Nanobody swaps against a Bacillota acylphosphatase

Target, an acylphosphatase from Bacillota: MLRYQIRLTGWVQGVGLRWFINTRAAVNQCTGWVQNQWDGSVLCELQGEESNVDAVLKEIRQGNQFIVVEQMEIHEIPTQTESGFHIR

Starting nanobody, numbered sequentially along the chain: EVQLVESGGGTVQPGGSLRLSCEVSGTGISILLAGWDRQAPGKQRELVATIRSSGSIKYADSVKGRFAISRDKDKNTVYLEMNNLKPEDTAVYYCDVLYLPLGTTLMLYSWGQGTQVTVSS

The two are predicted to dock like this:
């Protein structure tokens, strides 16, 4: 069980990224949240088992025809008690 | 920012072997997680193998017993040994790493351009 704070830059706002991450986090049994930032980036906190978190990171990196992730900056942060994944 | 260069791809007959290499350019980095993904035409990208700095290794079920991931810490190189290759292993193979530049606490994630592997009868 680990938790990451992830900052995403690129073509990441207005392209369905928050919904994409929410869906992938749920499928991989991860908890946390994702939010658009004022500077055009997307900030995400993602918590789960190591292999599940790794899978979500790879899927975010892949993106799709509309979502283009140019950079992922990642910090490990303390885990917390929570349920579900939420779009903020 | 680091650069990843994959090599070792090519065309082989079924049952053949290939060794993929991924050279991670740059000094003063610590690789925390390295891996290989693949993407066949018309299919989704699929995880093949990962290796963490802890020594933890994971394989996709479709490649267990045939593929082996390893790394050379001295050269910052990640390898994928592929044995008993099958036509369904045909894909572009991508190397990726999660790394920590020395003197920082910010992990970064980088990936390569891919190398083609073709298994044809």
């Amino acid at each position: 069980m680990l938790r990451y704070q992830i900052r995403l830059t690129g073509w990441v706002q207005g392209v369905g990224l928050r919904w994409f991450i929410n869906t992938r986090a749920a499928v991989n049994q991860c908890t946390g949240w994702v939010q658009n930032q004022w500077d055009g980036s997307v900030l995400c906190e993602l918590q789960g088992e190591e292999s599940n978190v790794d899978a979500v990171l790879k899927e975010i990196r892949q993106g799709n025809q509309f979502i283009v992730v140019e950079q992922m900056e990642i910090h490990e942060i303390p885990t917390q008690t929570e349920s579900g994944f939420h779009i903020r | 920012e680091v650069q990843l260069v994959e090599s070792g791809g090519g065309t082989v007959q079924p049952g053949g072997s290939l060794r993929l290499s991924c050279e991670v350019s740059g000094t003063g980095i610590s690789i925390l997680l390295a891996g290989w993904d693949r993407q066949a035409p018309g299919k989704q990208r699929e995880l093949v193998a990962t290796i963490r700095s802890s020594g933890s290794i994971k394989y996709a079920d479709s490649v267990k017993g045939r593929f082996a991931i390893s790394r050379d810490k001295d050269k910052n190189t990640v390898y994928l040994e592929m044995n008993n290759l099958k036509p369904e292993d045909t894909a572009v193979y991508y190397c990726d790493v999660l790394y920590l530049p020395l003197g920082t606490t910010l992990m970064l994630y980088s990936w390569g351009q891919g190398t083609q592997v073709t298994v044809s009868s």

All structures and binding effects here are computational judgments of a predicted interface, not measurements.

Round 1. Following L33P and K58N, the binder was predicted to bind more weakly. In CDR1, L33 had packed against D54 on a target helix, while the binder's K58, in CDR2, had only grazed target S51. The variant could not be placed reliably. Proline may have distorted CDR1, but the two effects could not be separated.

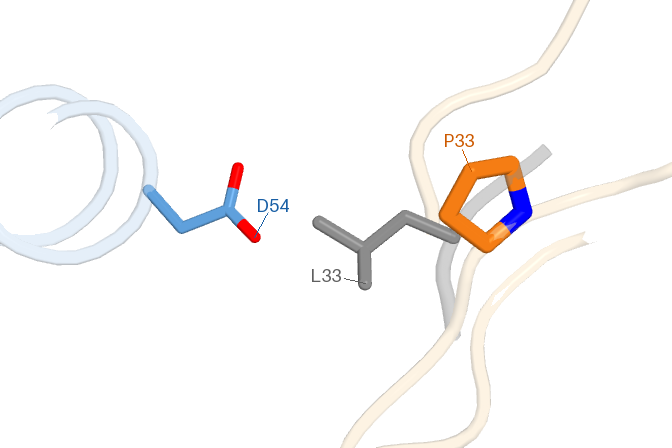
L33P beside target D54, with the old side chain gray, the new one orange and the target's residues blue. The close-ups each come from a single predicted structure, whose polar contacts are dashed; a bond that most other predictions lack is treated as absent in the text.

Round 2. It seemed that R52Y, K58N and M107I left predicted affinity much lower, and the pose was uncertain. R52 in CDR2 had formed salt bridges with target E50 and D54, which neutral tyrosine cannot do. M107 in CDR3 had rested on target Y4, I74, H75 and E76, with a backbone hydrogen bond to I74. Branched isoleucine may have fitted those strands poorly.

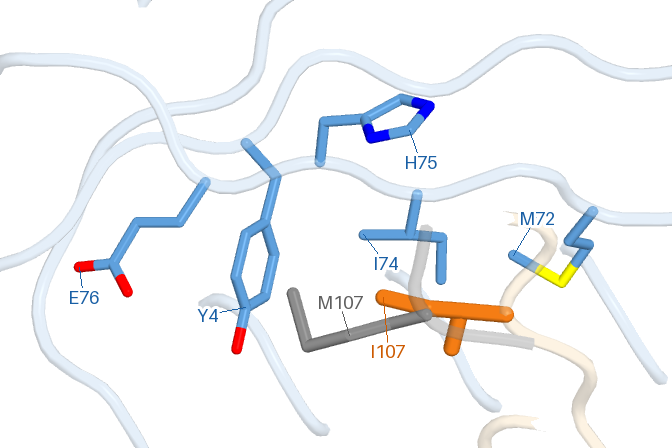
M107I with target Y4, M72, I74, H75 and E76.

Round 3. L33M, L98F and L108T amounted to a predicted downgrade. L33 had lain against target D54, and in CDR3, L98 had brushed target Y4 and I74 while L108 packed on E73. Phenylalanine added bulk and threonine removed some, but without a dependable pose the cause stayed open.

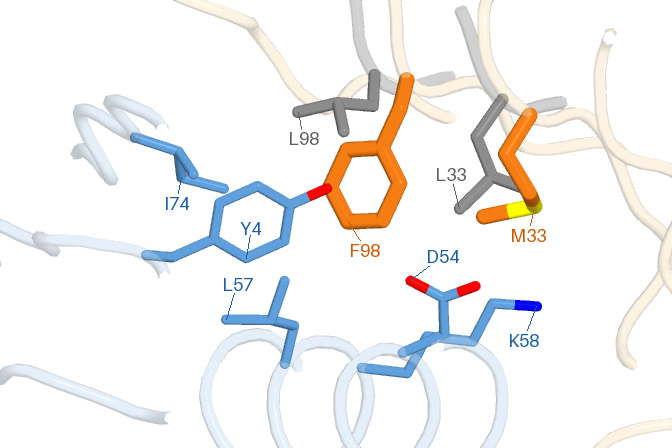
L98F and L33M with target Y4, D54, L57, K58 and I74.

Round 4. With L33G, D96W and L108I, modelled binding was far weaker, and no trustworthy pose emerged. D96 in CDR3 had formed a salt bridge with target K58, so a large neutral ring there was a plausible culprit. Glycine also removed the side chain touching target D54, and isoleucine reshaped the one against E73.

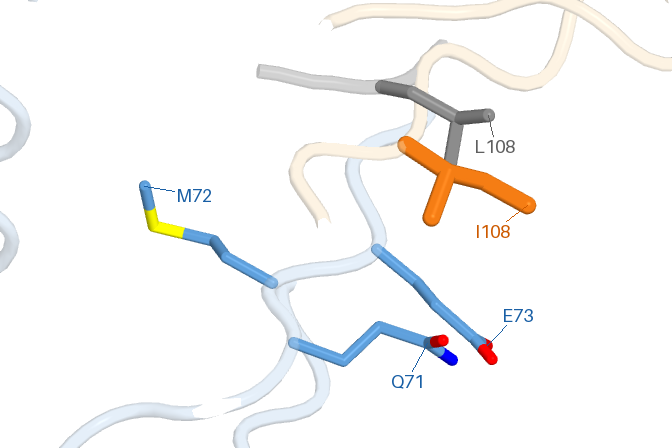
L108I with target Q71, M72 and E73.

Round 5. L106N and L108W appeared to leave predicted affinity higher. Both sat in CDR3, along a target strand. N106 kept leucine's packing on target E73 and H75 and added hydrogen bonds to both. The broad ring of W108 covered target Q71 as well as E73. Either gain could have helped, and the pair entered the working design.

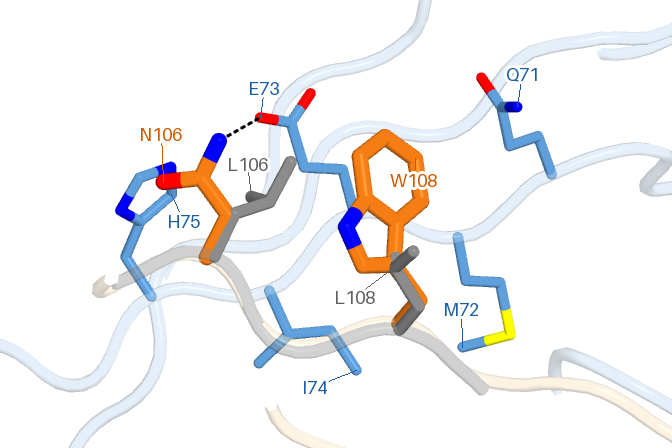
L106N and L108W along target Q71 to H75.

Round 6. S30T, N106L and W108L counted as a step down in computed binding. The return to leucines cost the hydrogen bonds from position 106 to target E73 and H75, and the contact from 108 to Q71. Position 30 had no lasting target contact either way, so the CDR3 reversions were the likelier cause.

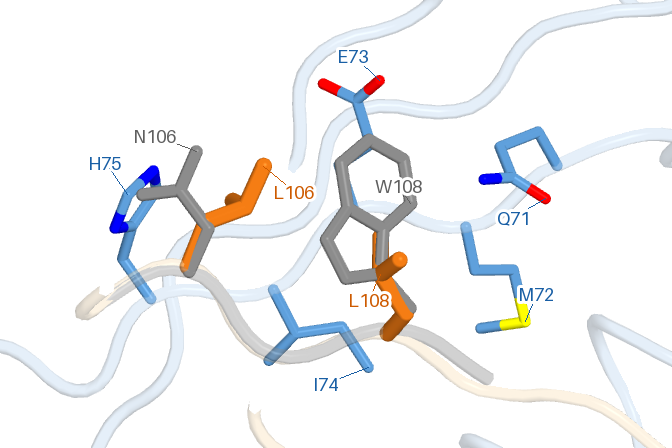
N106L and W108L along target Q71 to H75.

Round 7. After L33N, S54R and T105S, the binder was expected to hold the target less tightly. N33 lost leucine's packing on target D54, perhaps the main cost. The binder's position 54, in CDR2, engaged nothing steadily as serine or arginine. In CDR3, T105 had skimmed target I74 and H75, and serine skimmed only H75.

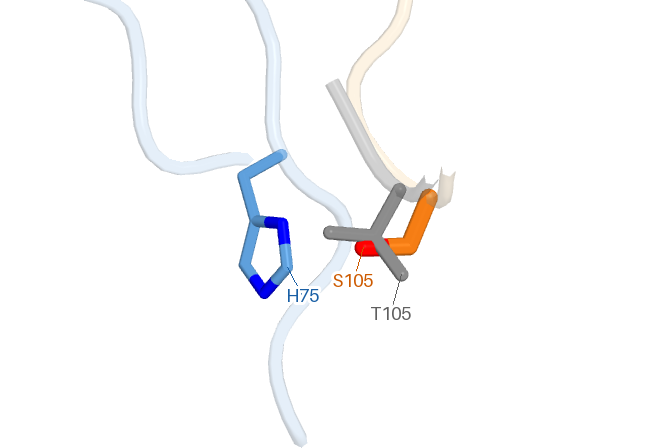
T105S beside target H75.

Round 8. L33F, L98D and T105F seemed to leave modelled affinity far lower, with no reliable pose. L98 had by then been packing on target I74, a hydrophobic neighbor ill suited to aspartate. The phenylalanines may also have crowded position 33 against target D54 and position 105 near I74 and H75.

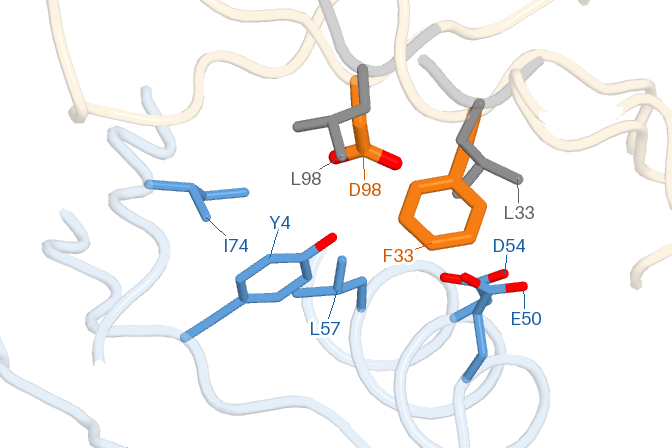
L98D and L33F, with the variant laid onto the earlier design's pose, beside target Y4, E50, D54, L57 and I74.

Round 9. G35D, S53D and S56R made a predicted upgrade. In CDR1, glycine had scarcely reached target K58, whereas D35 packed against it and formed a salt bridge. In CDR2, R56 turned a glancing contact with target E50 into salt bridges with E50 and D54, plus packing on S51. D53 made no steady contact. Matching the helix's charges probably outweighed the lost packing of L47 on target K58 and L98 on I74. All three swaps joined the working design.

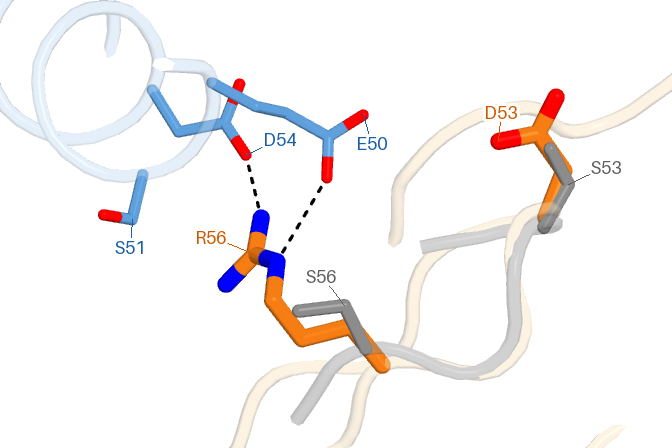
S56R and S53D with target E50, S51 and D54.

Round 10. Following R52H and R56L, predicted binding was much weaker. Both arginines had formed salt bridges with target E50 and D54, and R52 had also hydrogen-bonded to target Y4. Neither replacement held a contact. L33, D35 and M107 lost packing on target D54, K58 and H75 respectively, suggesting that the arginines had steadied the wider interface.

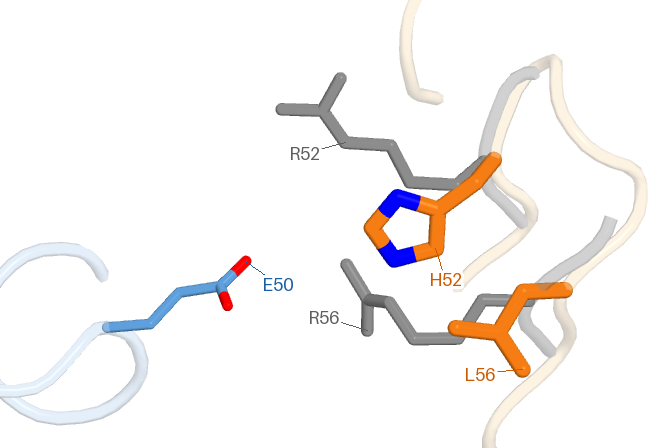
R52H and R56L near target E50, with the old binder laid onto the new pose.

Round 11. It appeared that L33M and L98M left computed affinity lower. M33 still packed on target D54, and M98 brushed target L57 in addition to the Y4 and I74 that leucine had skimmed. These nearly unchanged contacts did not explain the drop.

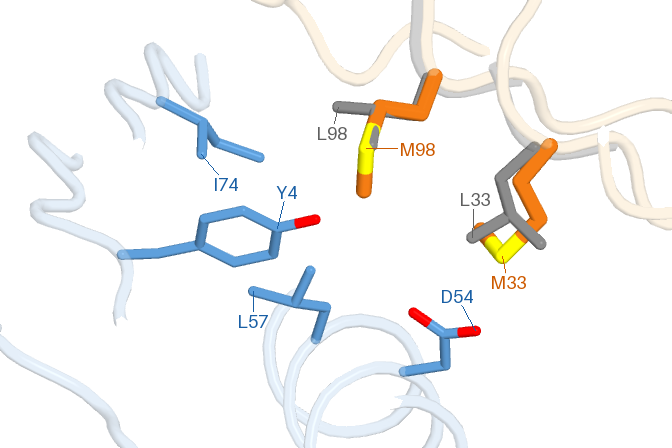
L98M and L33M with target Y4, D54, L57 and I74.

Round 12. N106D and Y109L came out as a large predicted downgrade, and the pose was uncertain. N106 had hydrogen-bonded to target E73 and H75, and aspartate there risked repulsion from E73. Y109 in CDR3 had packed on target R61 and M72 and shared a backbone hydrogen bond with M72. Leucine may have been too small to span helix and strand.

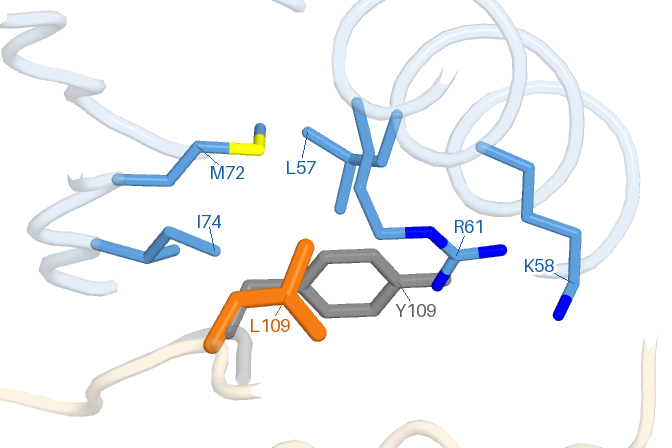
Y109L with target L57, K58, R61, M72 and I74.

Round 13. With R52L and S54W, the binder was modelled as binding far more weakly. Leucine lost all of R52's contacts with target Y4, E50 and D54, and W54 lacked even serine's faint touch on E50. R56 lost both salt bridges, L33 came off target D54, and the binder's D35 ended up near that same acid. As in round 10, removing R52 seemed the likeliest trigger, though it was never swapped alone.

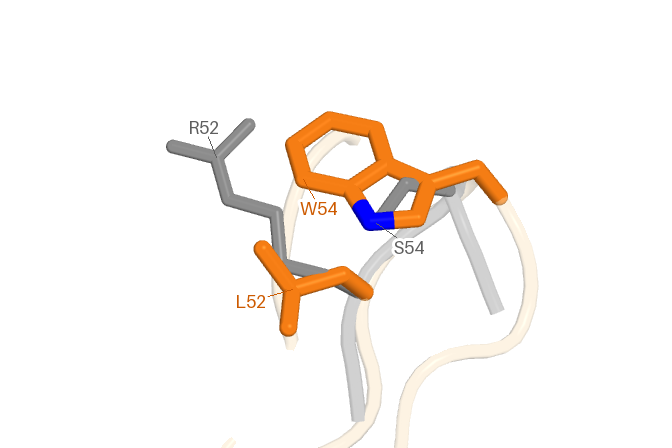
R52L and S54W, with the old binder laid onto the new pose and no target residue close enough to draw.

Round 14. L33Q, S54T and Y109W seemed to leave predicted affinity much lower, and the binder could not be placed with confidence. Tryptophan may have been too bulky where Y109 had lain against target R61 and M72. Glutamine also replaced the leucine on target D54, while the binder's S54 had only grazed E50. Together with round 12, this hinted at a close fit for tyrosine.

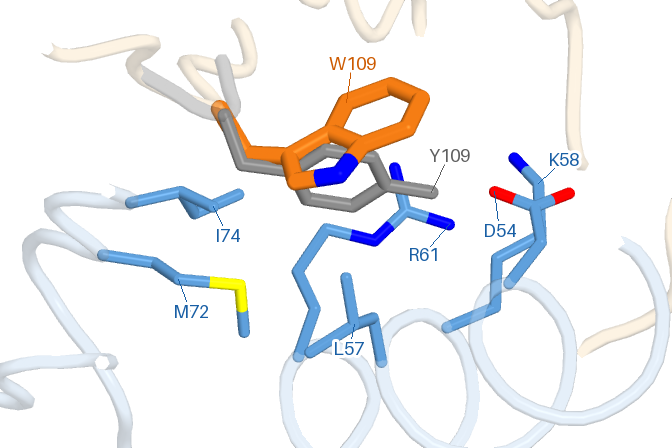
Y109W with target D54, L57, K58, R61, M72 and I74.

Round 15. S30T, Y99A and N106L were roughly neutral for predicted binding. Positions 30 in CDR1 and 99 in CDR3 had no steady contact before or after. L106 gave up the hydrogen bonds to target E73 and H75 but still packed on both, and L98 gained packing on target Y4. Those bonds thus looked dispensable, pointing to W108 as the likelier contributor in rounds 5 and 6. The working design stayed as it was.

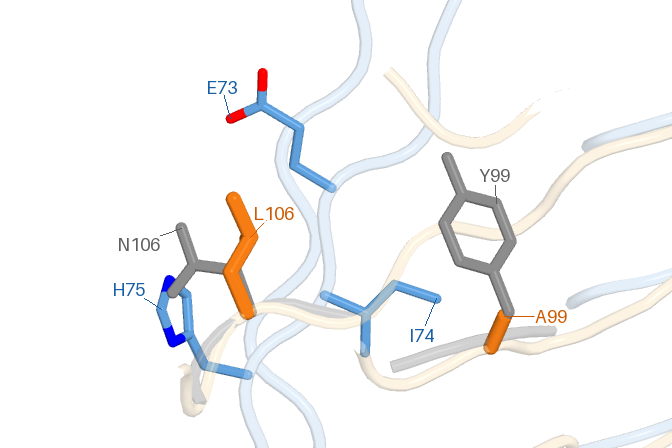
N106L and Y99A with target E73, I74 and H75.

Round 16. Following P101I and N106L, the binder was predicted to bind more strongly. L106 again packed on target E73 and H75 without asparagine's hydrogen bonds, and L98 again settled on Y4. This time T105 also gained hydrogen bonds to target H75, one through the backbone. Position 101 had no lasting contact as either residue, so removing proline may have helped indirectly by letting CDR3 adjust. Both swaps were carried into the working design.

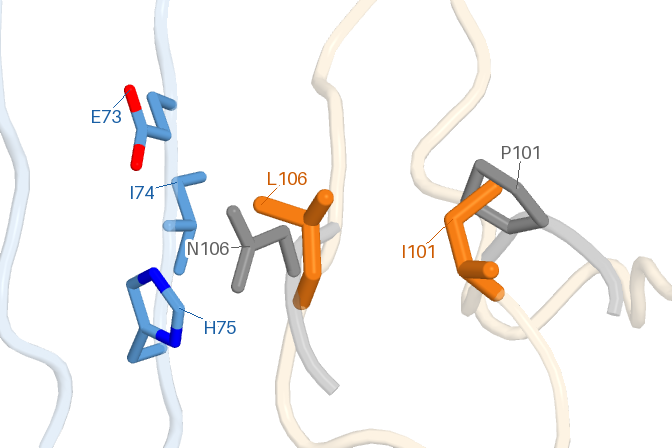
N106L and P101I with target E73, I74 and H75.

Round 17. R56T and L106I appeared to leave modelled affinity lower. Short, neutral threonine lost the salt bridges to target E50 and D54 and the packing on S51. I106 kept target H75 but no longer reached E73, and L98 came off Y4. Contacts thinned on both helix and strands, so either swap could have been responsible.

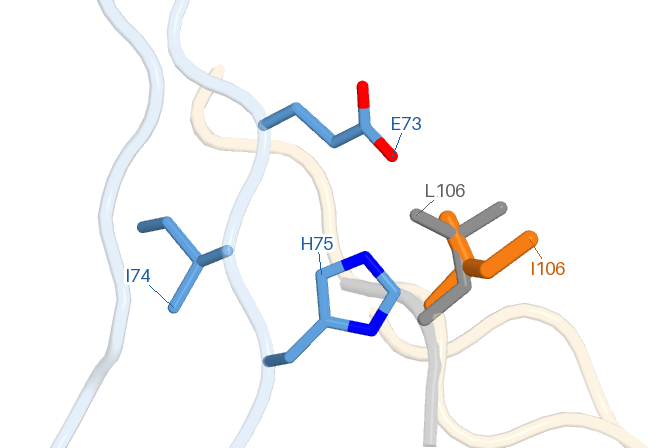
L106I with target E73, I74 and H75.

Round 18. D35G and W108Y amounted to a downgrade in predicted binding. Glycine gave up the salt bridge to target K58 and hardly touched it. Y108 kept target Q71 and E73 and added a hydrogen bond to E73, but lost the packing W108 had by then made on M72. In CDR2, S54 lost a hydrogen bond to target E50 and R56 left S51. These losses apparently outweighed the new bond and the relief of D53 no longer lying near the like-charged E50.

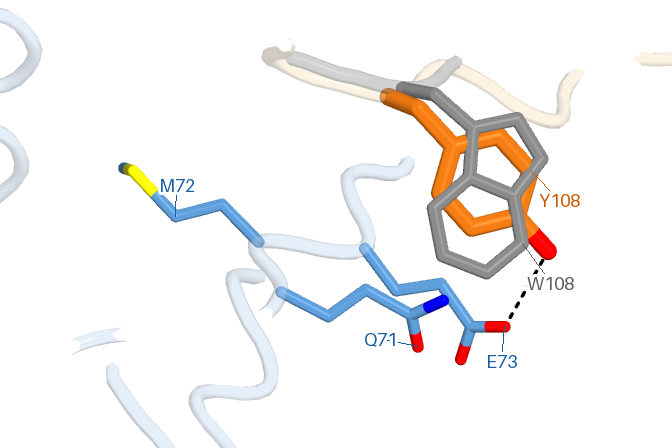
W108Y with target Q71, M72 and E73.

The best design overall came from round 16 and carried G35D, S53D, S56R, P101I and L108W, with position 106 back at leucine. It was predicted to bind far better than the start, through a confidently modelled interface.

Final nanobody: EVQLVESGGGTVQPGGSLRLSCEVSGTGISILLADWDRQAPGKQRELVATIRDSGRIKYADSVKGRFAISRDKDKNTVYLEMNNLKPEDTAVYYCDVLYLILGTTLMWYSWGQGTQVTVSS

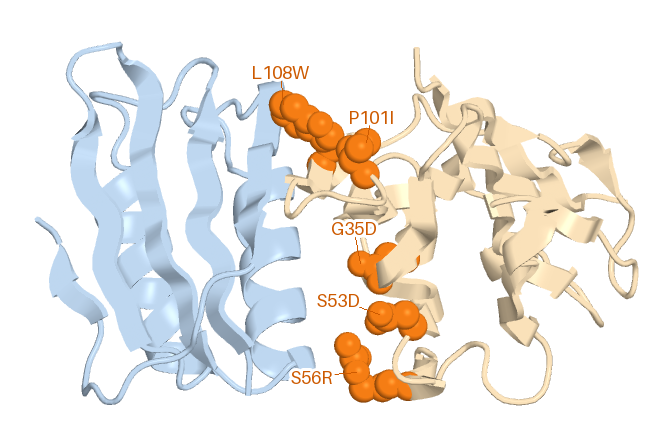
The whole final complex, with the target pale blue, the binder pale orange and the side chains that differ from the start as orange spheres.

Along the target's helix, the predictions favored complementary charges: long, positive arginines at binder positions 52 and 56 for target E50 and D54, and aspartates at 35, 37 and 96 around target K58. Leucine at 33 packed on target D54, and every variant that replaced it fared worse, though always alongside other swaps.

Along the target's strands, they favored a CDR3 with backbone hydrogen bonds from T105, M107 and Y109 to target H75, I74 and M72, backed by hydrophobic packing. That meant leucine at 98 on target Y4, leucine at 106 on E73 and H75, methionine at 107 across Y4 and I74 to E76, a broad tryptophan at 108 over Q71 to E73, and tyrosine at 109 between L57, R61 and M72. Framework W111 added packing on target R61 and E70. Position 106 also tolerated asparagine, and isoleucine in place of proline at 101 may have helped the loop settle.

Because swaps always came in groups, the cautions are inferences. The predictions argued against removing the arginines or the acids facing target K58, placing aspartate at 98 or 106, shrinking W108, and changing the shape of M107 or Y109.